# A nanobody at the strand and helix of a Streptomyces DUF1918 domain

The target is a DUF1918 domain-containing protein from Streptomyces; the sequence used may be one domain of it. The binder is a nanobody of 115 residues, numbered sequentially along the chain rather than by an antibody scheme. No measurement supports the binding calls below: structures and outcomes alike are computed.

Target sequence: MATDGIRSRITVDGEEFEVVQPPDSPGSYELTWVSGRDPQYGFAFRTHPPAPLGRAELEETVRDFLAQVDPATGYIE

Starting design: QVQLQESGGGLVQPGGSLRLSCAASGSSIDHTKMGWYRQPPGKQREWVATIISYGIEMYADSVKGRFAISRDNAKNTVYLQMNDLKPEDTAVYYCNARRGSVNSWGQGTQVTVSS

In silico complex, binder last:
């Protein structure tokens, strides 16, 4: 049982992420890239206006993160 | 080609706040991915935050909950609000604009968080 929001797991283009949505913070997402080179690496994002994303929009945001990653290092450099 | 100028850096005590500005000229930042990076002393440059034109703000784990990126397209300016600053946040902060294959950088502004 988590008091710090909703936890889920998603796969986008073959990459797996753990997703946390903090309580009382609509549109805030914390993602851990568990299939990446460093499985503790990740990012957070917020929507403006603050509203939950649909699945398609969440997947597109994850794709934008992955597009910034340097494949040689596995990090945004 | 867009030109970027950072400002707002300085010396601040731990727990303090600063707001960085990145003024763009030469092109509109509308529909441009704008970001902040930082280079701590003796370390590699690292990503801090990105704002996408569709209202998405992305943050590195080390700054989530403390930093906020925003943009004002009418002023052609991007901001980084930095709260609860820590000595680890000491770095030169760089603004970045990405549009297609074009990647533009500012000259940087020094942020020093005293021990």
């Amino acid at each position: 049982m988590a008091t710090d929001g909703i936890r889920s797991r998603i796969t986008v283009d073959g990459e797996e992420f753990e997703v946390v949505q903090p309580p009382d913070s609509p549109g805030s997402y914390e993602l851990t890239w568990v299939s990446g080179r460093d499985p503790q690496y990740g990012f957070a994002f917020r929507t403006h206006p603050p509203a939950p994303l649909g699945r398609a929009e969440l997947e597109e945001t994850v794709r934008d993160f992955l597009a910034q990653v340097d494949p040689a290092t596995g990090y945004i450099e | 080609q867009v030109q970027l100028q950072e400002s707002g850096g300085g010396l601040v005590q731990p727990g303090g706040s600063l707001r960085l500005s990145c003024a763009a000229s030469g092109s509109s930042i509308d529909h441009t991915k704008m970001g902040w990076y930082r280079q701590p002393p003796g370390k590699q440059r690292e990503w801090v935050a990105t704002i996408i034109s569709y209202g998405i703000e992305m943050y590195a784990d080390s700054v989530k909950g403390r930093f906020a990126i925003s943009r004002d397209n009418a002023k052609n300016t991007v901001y980084l609000q930095m709260n609860d600053l820590k000595p680890e946040d000491t770095a030169v902060y760089y603004c970045n604009a990405r549009r297609g294959s074009v990647n533009s950088w500012g000259q940087g502004t020094q942020v020093t968080v005293s021990s």

In the starting model, CDR2 does most of the work. It runs beside a target strand, where the backbones of binder residues Gly55, Glu57 and Tyr59 hydrogen-bond with the backbones of target His48, Arg46 and Ala44. Glu57 also forms a salt bridge with Arg46, and Ile56 rests against target Phe45. Met58 reaches a greasy pocket between strand and helix, lined by target Phe43, Thr61, Asp64 and Phe65. Nearby, Thr50 hydrogen-bonds to target Gln68 and Ile52 touches Asp64. From CDR1, Lys33 forms a salt bridge with Asp64. Framework residues complete the surface: Tyr37 and Trp47 near target Ile76, and Lys64 paired with target Glu30.

Each design carries one mutation and is compared with the running best, which is replaced only when a design is predicted to be better.

## CDR2 beside the target strand

The first design puts tryptophan in place of Tyr59, at the end of CDR2. The change is predicted to hurt binding. Tyr59 pairs with the backbone of target Ala44, and its side chain hydrogen-bonds to Arg46 and lies against it. With tryptophan the model finds no placement it trusts. Tryptophan keeps an aromatic ring but is bulkier and lacks tyrosine's hydroxyl, which may be why it fits less well beside Arg46.

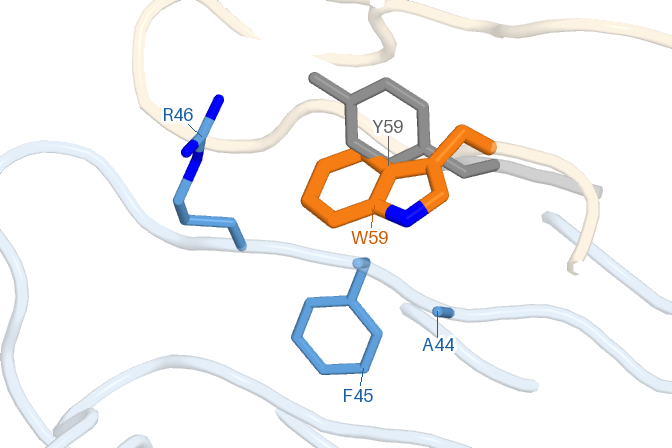
Tryptophan in place of Tyr59, with target residues Ala44, Phe45 and Arg46; the old side chain is gray, the new one orange and the target's residues blue. Each close-up shows one of several predicted models, with close polar atoms joined by dashes; the text goes by what most predictions agree on, which may be fewer bonds.

Next comes alanine in place of Glu57, in the middle of the CDR2 edge. Relative to the running best, still the starting design, it is likely detrimental to binding the target. Glu57 offers a negative charge to the positive Arg46, alongside its backbone pairing. Alanine has no charge to offer, a plausible reason that the predicted pose becomes unreliable.

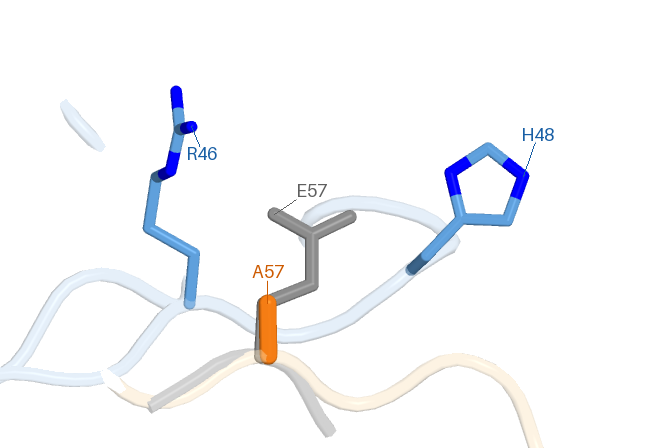
Alanine in place of Glu57, laid onto the earlier design's pose, with target residues Arg46 and His48.

The third design has serine in place of Met58, the CDR2 residue that fills the pocket between strand and helix. The variant's predicted grip on the target loosens. Methionine touches Phe43, Thr61, Asp64 and Phe65 of the target; for serine, no dependable pose emerges. Serine is small and polar, so it probably leaves this largely greasy site underfilled.

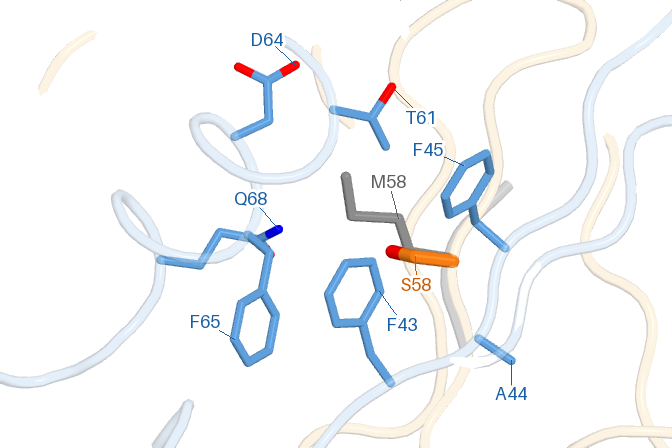
Serine in place of Met58, laid onto the earlier design's pose, with target residues Phe43, Ala44, Phe45, Thr61, Asp64, Phe65 and Gln68.

Tyrosine in place of Gly55, near the tip of CDR2, is checked in silico and looks like a wash. Gly55 meets target His48 through a backbone-to-backbone hydrogen bond, and Tyr55 keeps it. The new ring adds no steady contact of its own, which fits the unchanged prediction. The running best stays as it was.

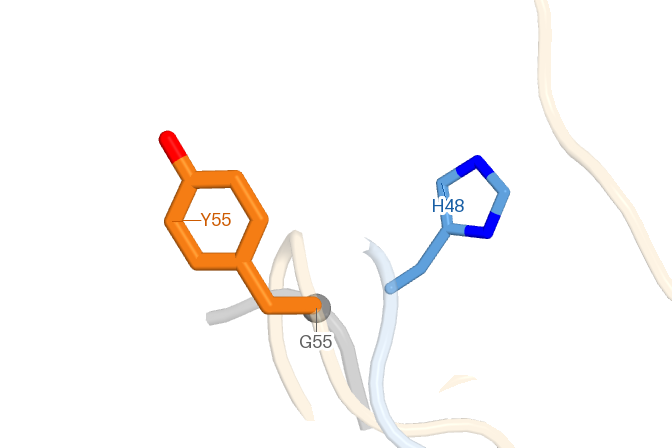
Tyrosine in place of Gly55, with target residue His48.

The pocket residue is then changed again, with leucine in place of Met58. For this variant, we'd expect binding to be weaker than the running best's. Leucine is greasy too, yet the model loses confidence in the pose. Hydrophobic character alone therefore seems insufficient here; methionine's longer, unbranched side chain may suit the pocket better.

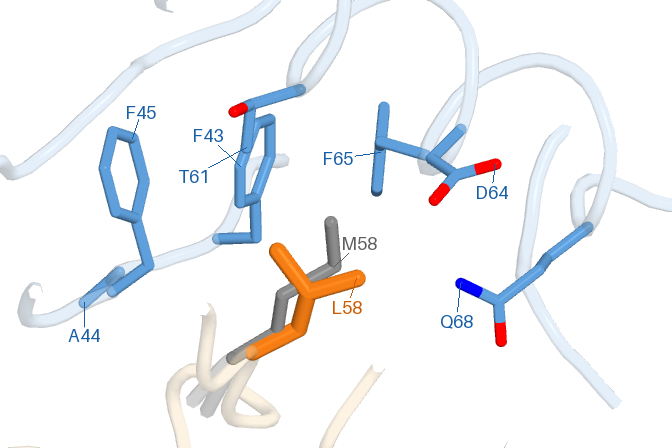
Leucine in place of Met58, with target residues Phe43, Ala44, Phe45, Thr61, Asp64, Phe65 and Gln68.

## The tip and base of CDR2

At the tip of CDR2, lysine replaces Tyr54, a residue with no steady target contact. The change is predicted to help binding. Lys54 comes lightly into contact with target His48 and Glu60, while the neighboring Glu57 of the binder now also rests against His48. Lysine's positive charge near the negative Glu60 is a likely contributor. This design becomes the running best, so Lys54 is carried forward.

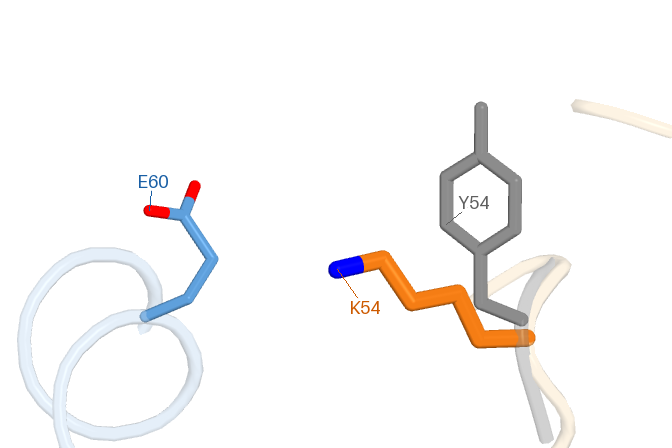
Lysine in place of Tyr54, with target residue Glu60.

At the base of CDR2, tyrosine takes the place of Thr50. Relative to the running best, this is likely detrimental to binding the target. Thr50 hydrogen-bonds to Gln68 of the target helix. Tyr50 instead hydrogen-bonds to Asp64 and lies against Gln68. Elsewhere, the side chain of binder Asp61 gains a hydrogen bond to the backbone of target Gly42, while Met58 loses its touch on Asp64. The contact tally does not clearly explain the decline, though the larger side chain may disturb a close fit.

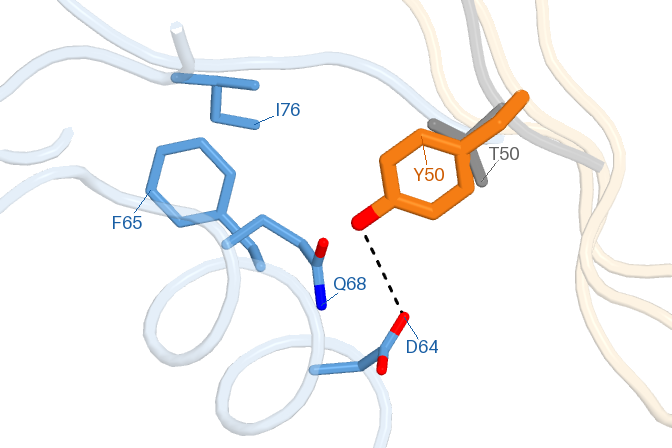
Tyrosine in place of Thr50, with target residues Asp64, Phe65, Gln68 and Ile76.

Position 57 returns with phenylalanine in place of the glutamate. The variant's predicted grip on the target loosens. In the running best, Glu57 pairs with the Arg46 backbone, lies along Arg46 and His48, and hydrogen-bonds to His48. Phenylalanine leaves the model without a trustworthy pose. It brings bulk but neither charge nor hydrogen-bonding groups in its side chain, a poor match for these polar neighbors.

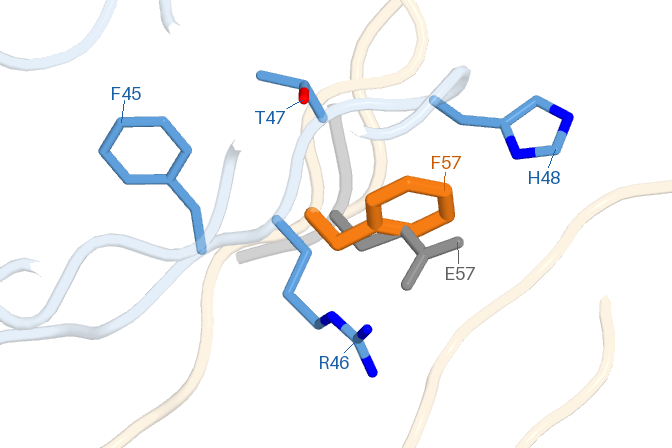
Phenylalanine in place of Glu57, with target residues Phe45, Arg46, Thr47 and His48.

Proline in place of Tyr59, checked in silico, looks like a severe binder downgrade. Tyr59 still pairs with the backbone of target Ala44 and lies against Arg46, but the proline variant has no reliable placement. Proline stiffens the backbone and removes the aromatic ring, and either loss could matter at a residue that uses both backbone and side chain.

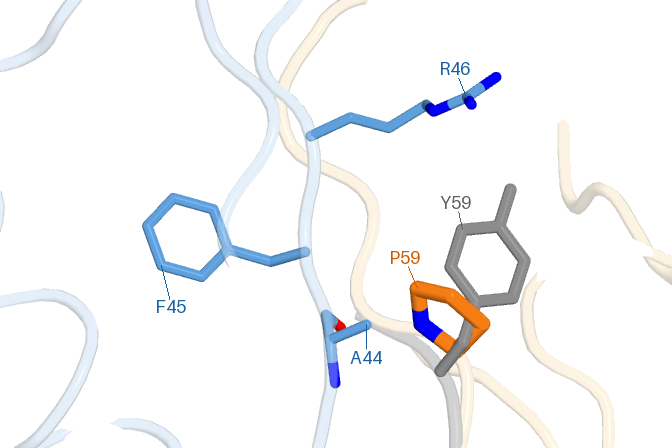
Proline in place of Tyr59, laid onto the earlier design's pose, with target residues Ala44, Phe45 and Arg46.

The same residue type is then placed at the base of the loop: proline in place of Thr50. For this variant, we'd expect binding to be far weaker than the running best's. Thr50's hydrogen bond to target Gln68 has no counterpart in a settled pose. Proline's side chain has no polar group to replace threonine's hydroxyl, and its rigidity may add to the problem.

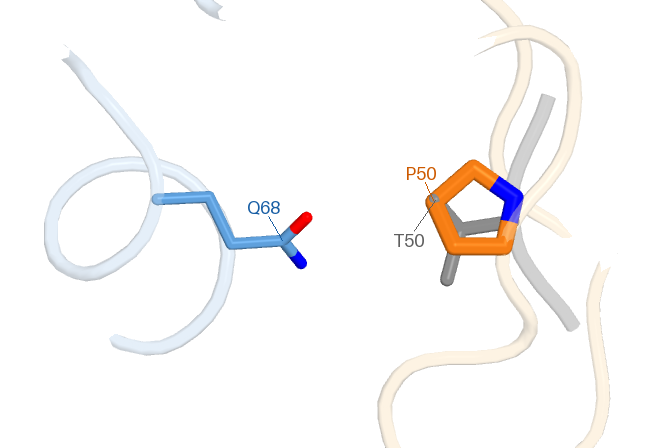
Proline in place of Thr50, with target residue Gln68.

Asparagine in place of Glu57 is a gentler-looking mutation, similar in polarity and slightly shorter. The change is nevertheless predicted to hurt binding badly. The glutamate's contacts with target Arg46 and His48 give way to an uncertain pose. Asparagine can hydrogen-bond but carries no negative charge, so polarity by itself does not appear to be enough opposite Arg46.

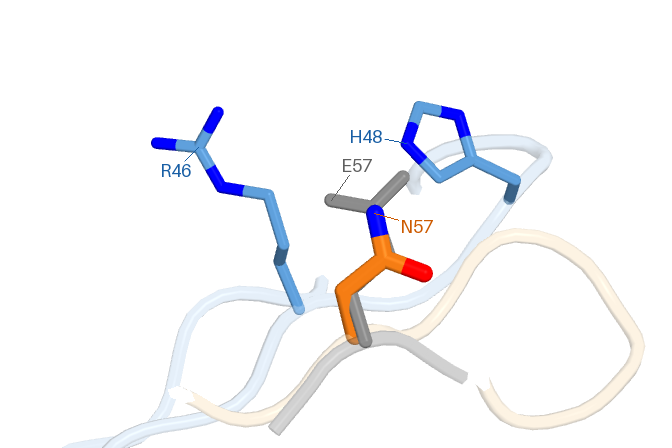
Asparagine in place of Glu57, laid onto the earlier design's pose, with target residues Arg46 and His48.

Asparagine is also tried in place of Met58. Relative to the running best, it is likely strongly detrimental to binding the target. In the running best, Met58 touches target Phe43, Phe45, Thr61 and Asp64; with asparagine, the model cannot place the binder convincingly. An amide is costly to bury against aromatic side chains, which probably counts against it.

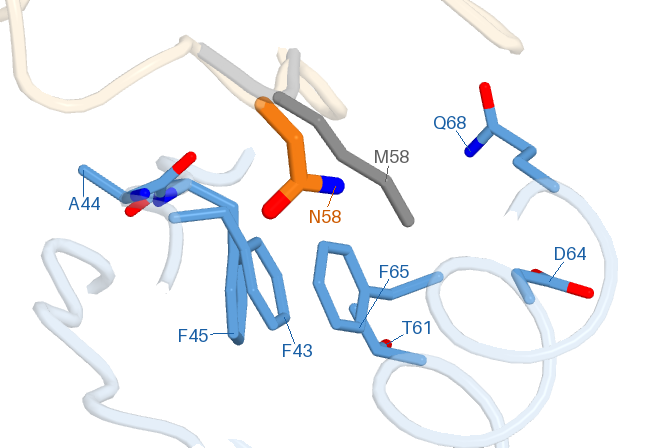
Asparagine in place of Met58, laid onto the earlier design's pose, with target residues Phe43, Ala44, Phe45, Thr61, Asp64, Phe65 and Gln68.

Tyrosine in place of Gly55 appears again, this time with Lys54 beside it. The variant's predicted grip neither tightens nor loosens. The backbone hydrogen bond with target His48 persists, and the tyrosine side chain again finds no steady partner. The running best keeps its glycine.

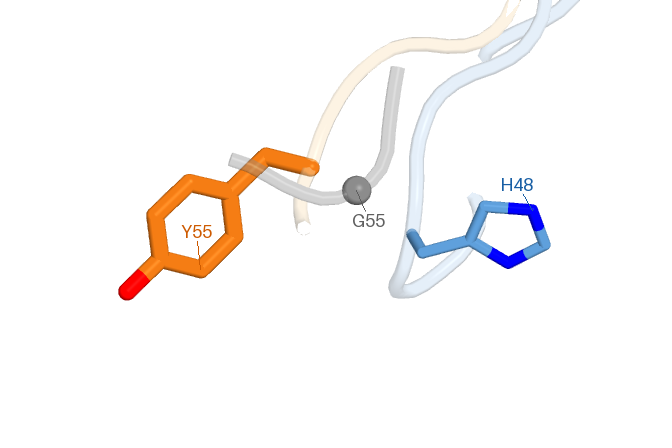
Tyrosine in place of Gly55, on the design carrying Lys54, with target residue His48.

## CDR3, and CDR2 once more

In CDR3, lysine replaces Asn103, which has no steady contact with the target. Checked in silico, the mutation looks like a large binder upgrade. Lys103 makes a faint contact with Glu77, the target's last residue, and Met58 gives up its contact with target Phe45. Attraction between opposite charges may help, but so slight a contact does not account for so large a predicted gain. Lys103 joins Lys54 in the running best.

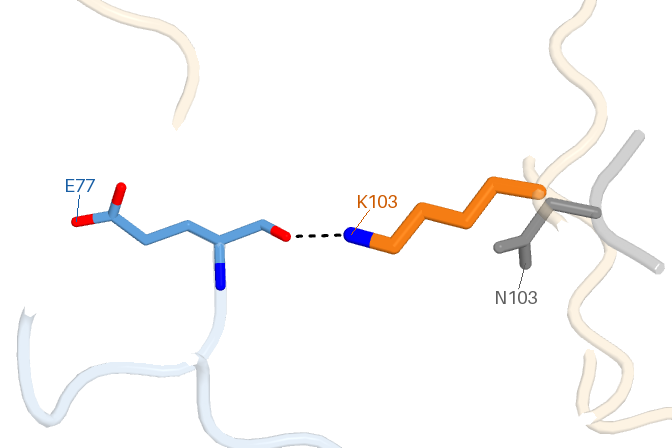
Lysine in place of Asn103, with target residue Glu77.

Glutamate in place of Tyr59 offers Arg46 an opposite charge. For this variant, we'd expect binding to be weaker than the running best's. Glu59 keeps the backbone pairing with target Ala44, touches that residue, and forms a salt bridge with Arg46. What disappears is the aromatic surface tyrosine lays against Arg46, and the new charge apparently does not make up for it.

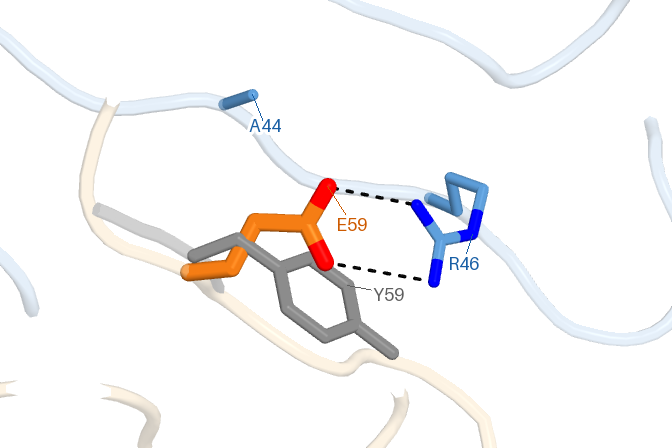
Glutamate in place of Tyr59, with target residues Ala44 and Arg46.

Tyrosine in place of Gly55 is now tested alongside both Lys54 and Lys103. The change is predicted to be neutral for binding. The backbone bond to target His48 survives once more. The neighboring Glu57 loses its salt bridge with Arg46 in this model, yet the prediction does not move, and the contacts do not say why.

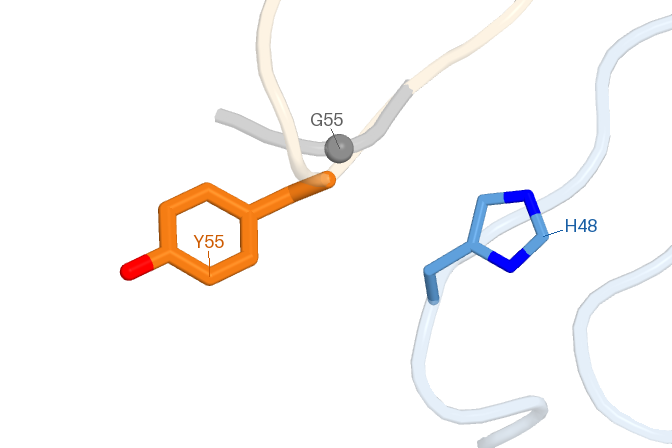
Tyrosine in place of Gly55, on the design carrying Lys54 and Lys103, with target residue His48.

Aspartate in place of Gly55 puts a negative charge at the same spot. Relative to the running best, it is likely neutral for binding the target. Asp55 preserves the backbone hydrogen bond with His48, and binder Lys64 gains contact with target Glu30. Since the steady contact at position 55 comes from the backbone, a different side chain may matter little. Glycine stays.

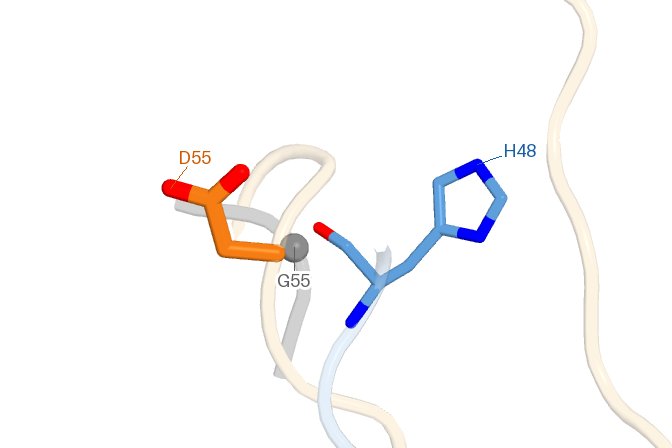
Aspartate in place of Gly55, with target residue His48.

## CDR1 against the target helix

In CDR1, phenylalanine replaces Lys33, which in the running best only grazes target Asp64 and Ala67. The variant's predicted grip on the target tightens. Phe33 lies against Asp64 and Gln68 instead. It gives up a charge that could attract Asp64, but its broad aromatic surface probably makes fuller contact with the helix. This design replaces the running best.

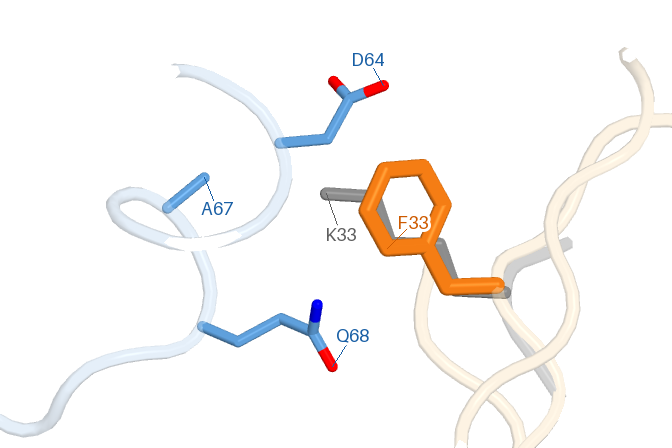
Phenylalanine in place of Lys33, with target residues Asp64, Ala67 and Gln68.

## The final design

The overall best carries Phe33, Lys54 and Lys103, and is predicted to bind far better than the starting design. Its modelled interface is confident. The CDR2 backbone pairing remains, Lys54 now forms a salt bridge with target Glu60, and the side chain of CDR3 residue Arg98 hydrogen-bonds to the backbone of target Ala67. Lys103 shows no steady contact, so its benefit remains only partly explained.

Final design: QVQLQESGGGLVQPGGSLRLSCAASGSSIDHTFMGWYRQPPGKQREWVATIISKGIEMYADSVKGRFAISRDNAKNTVYLQMNDLKPEDTAVYYCNARRGSVKSWGQGTQVTVSS

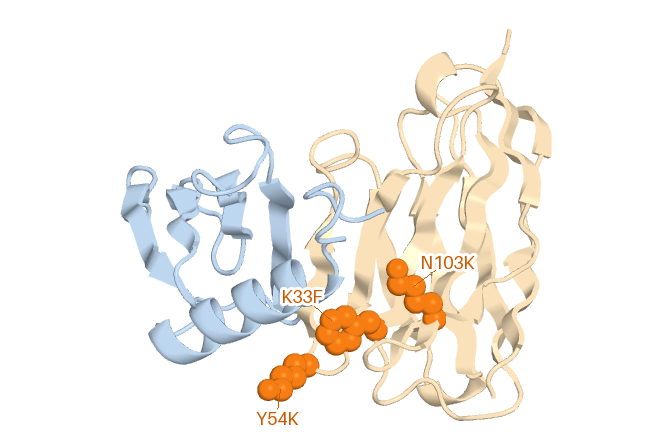
The whole final complex, with the target pale blue, the binder pale orange, and the side chains that differ from the start shown as orange spheres.

## What this target wants from a binder

The predictions favor a CDR2 that runs along the target strand from Ala44 to His48, with side chains matched to their neighbors. Position 57 favors glutamate opposite Arg46; alanine, phenylalanine and asparagine, all uncharged, are each predicted to be worse. Position 58 favors methionine in the pocket between strand and helix. Small or polar replacements fare poorly there, and so does leucine, so greasiness alone is not a safe guide.

Position 59 favors tyrosine. Tryptophan keeps aromaticity and glutamate supplies a charge for Arg46, but neither is predicted to match it, and proline is much worse. Position 50 favors the small, polar threonine near Gln68, over both bulky tyrosine and rigid proline. Position 55 is tolerant: tyrosine and aspartate both keep its backbone bond and leave the prediction level.

Around this core, the predictions favor lysine at position 54, near Glu60, and at position 103, near Glu77, although the contacts explain the second less well. At position 33, an aromatic side chain against the helix is favored over lysine. The things to avoid are proline at positions 50 and 59, loss of the negative charge at 57, and polar groups at 58.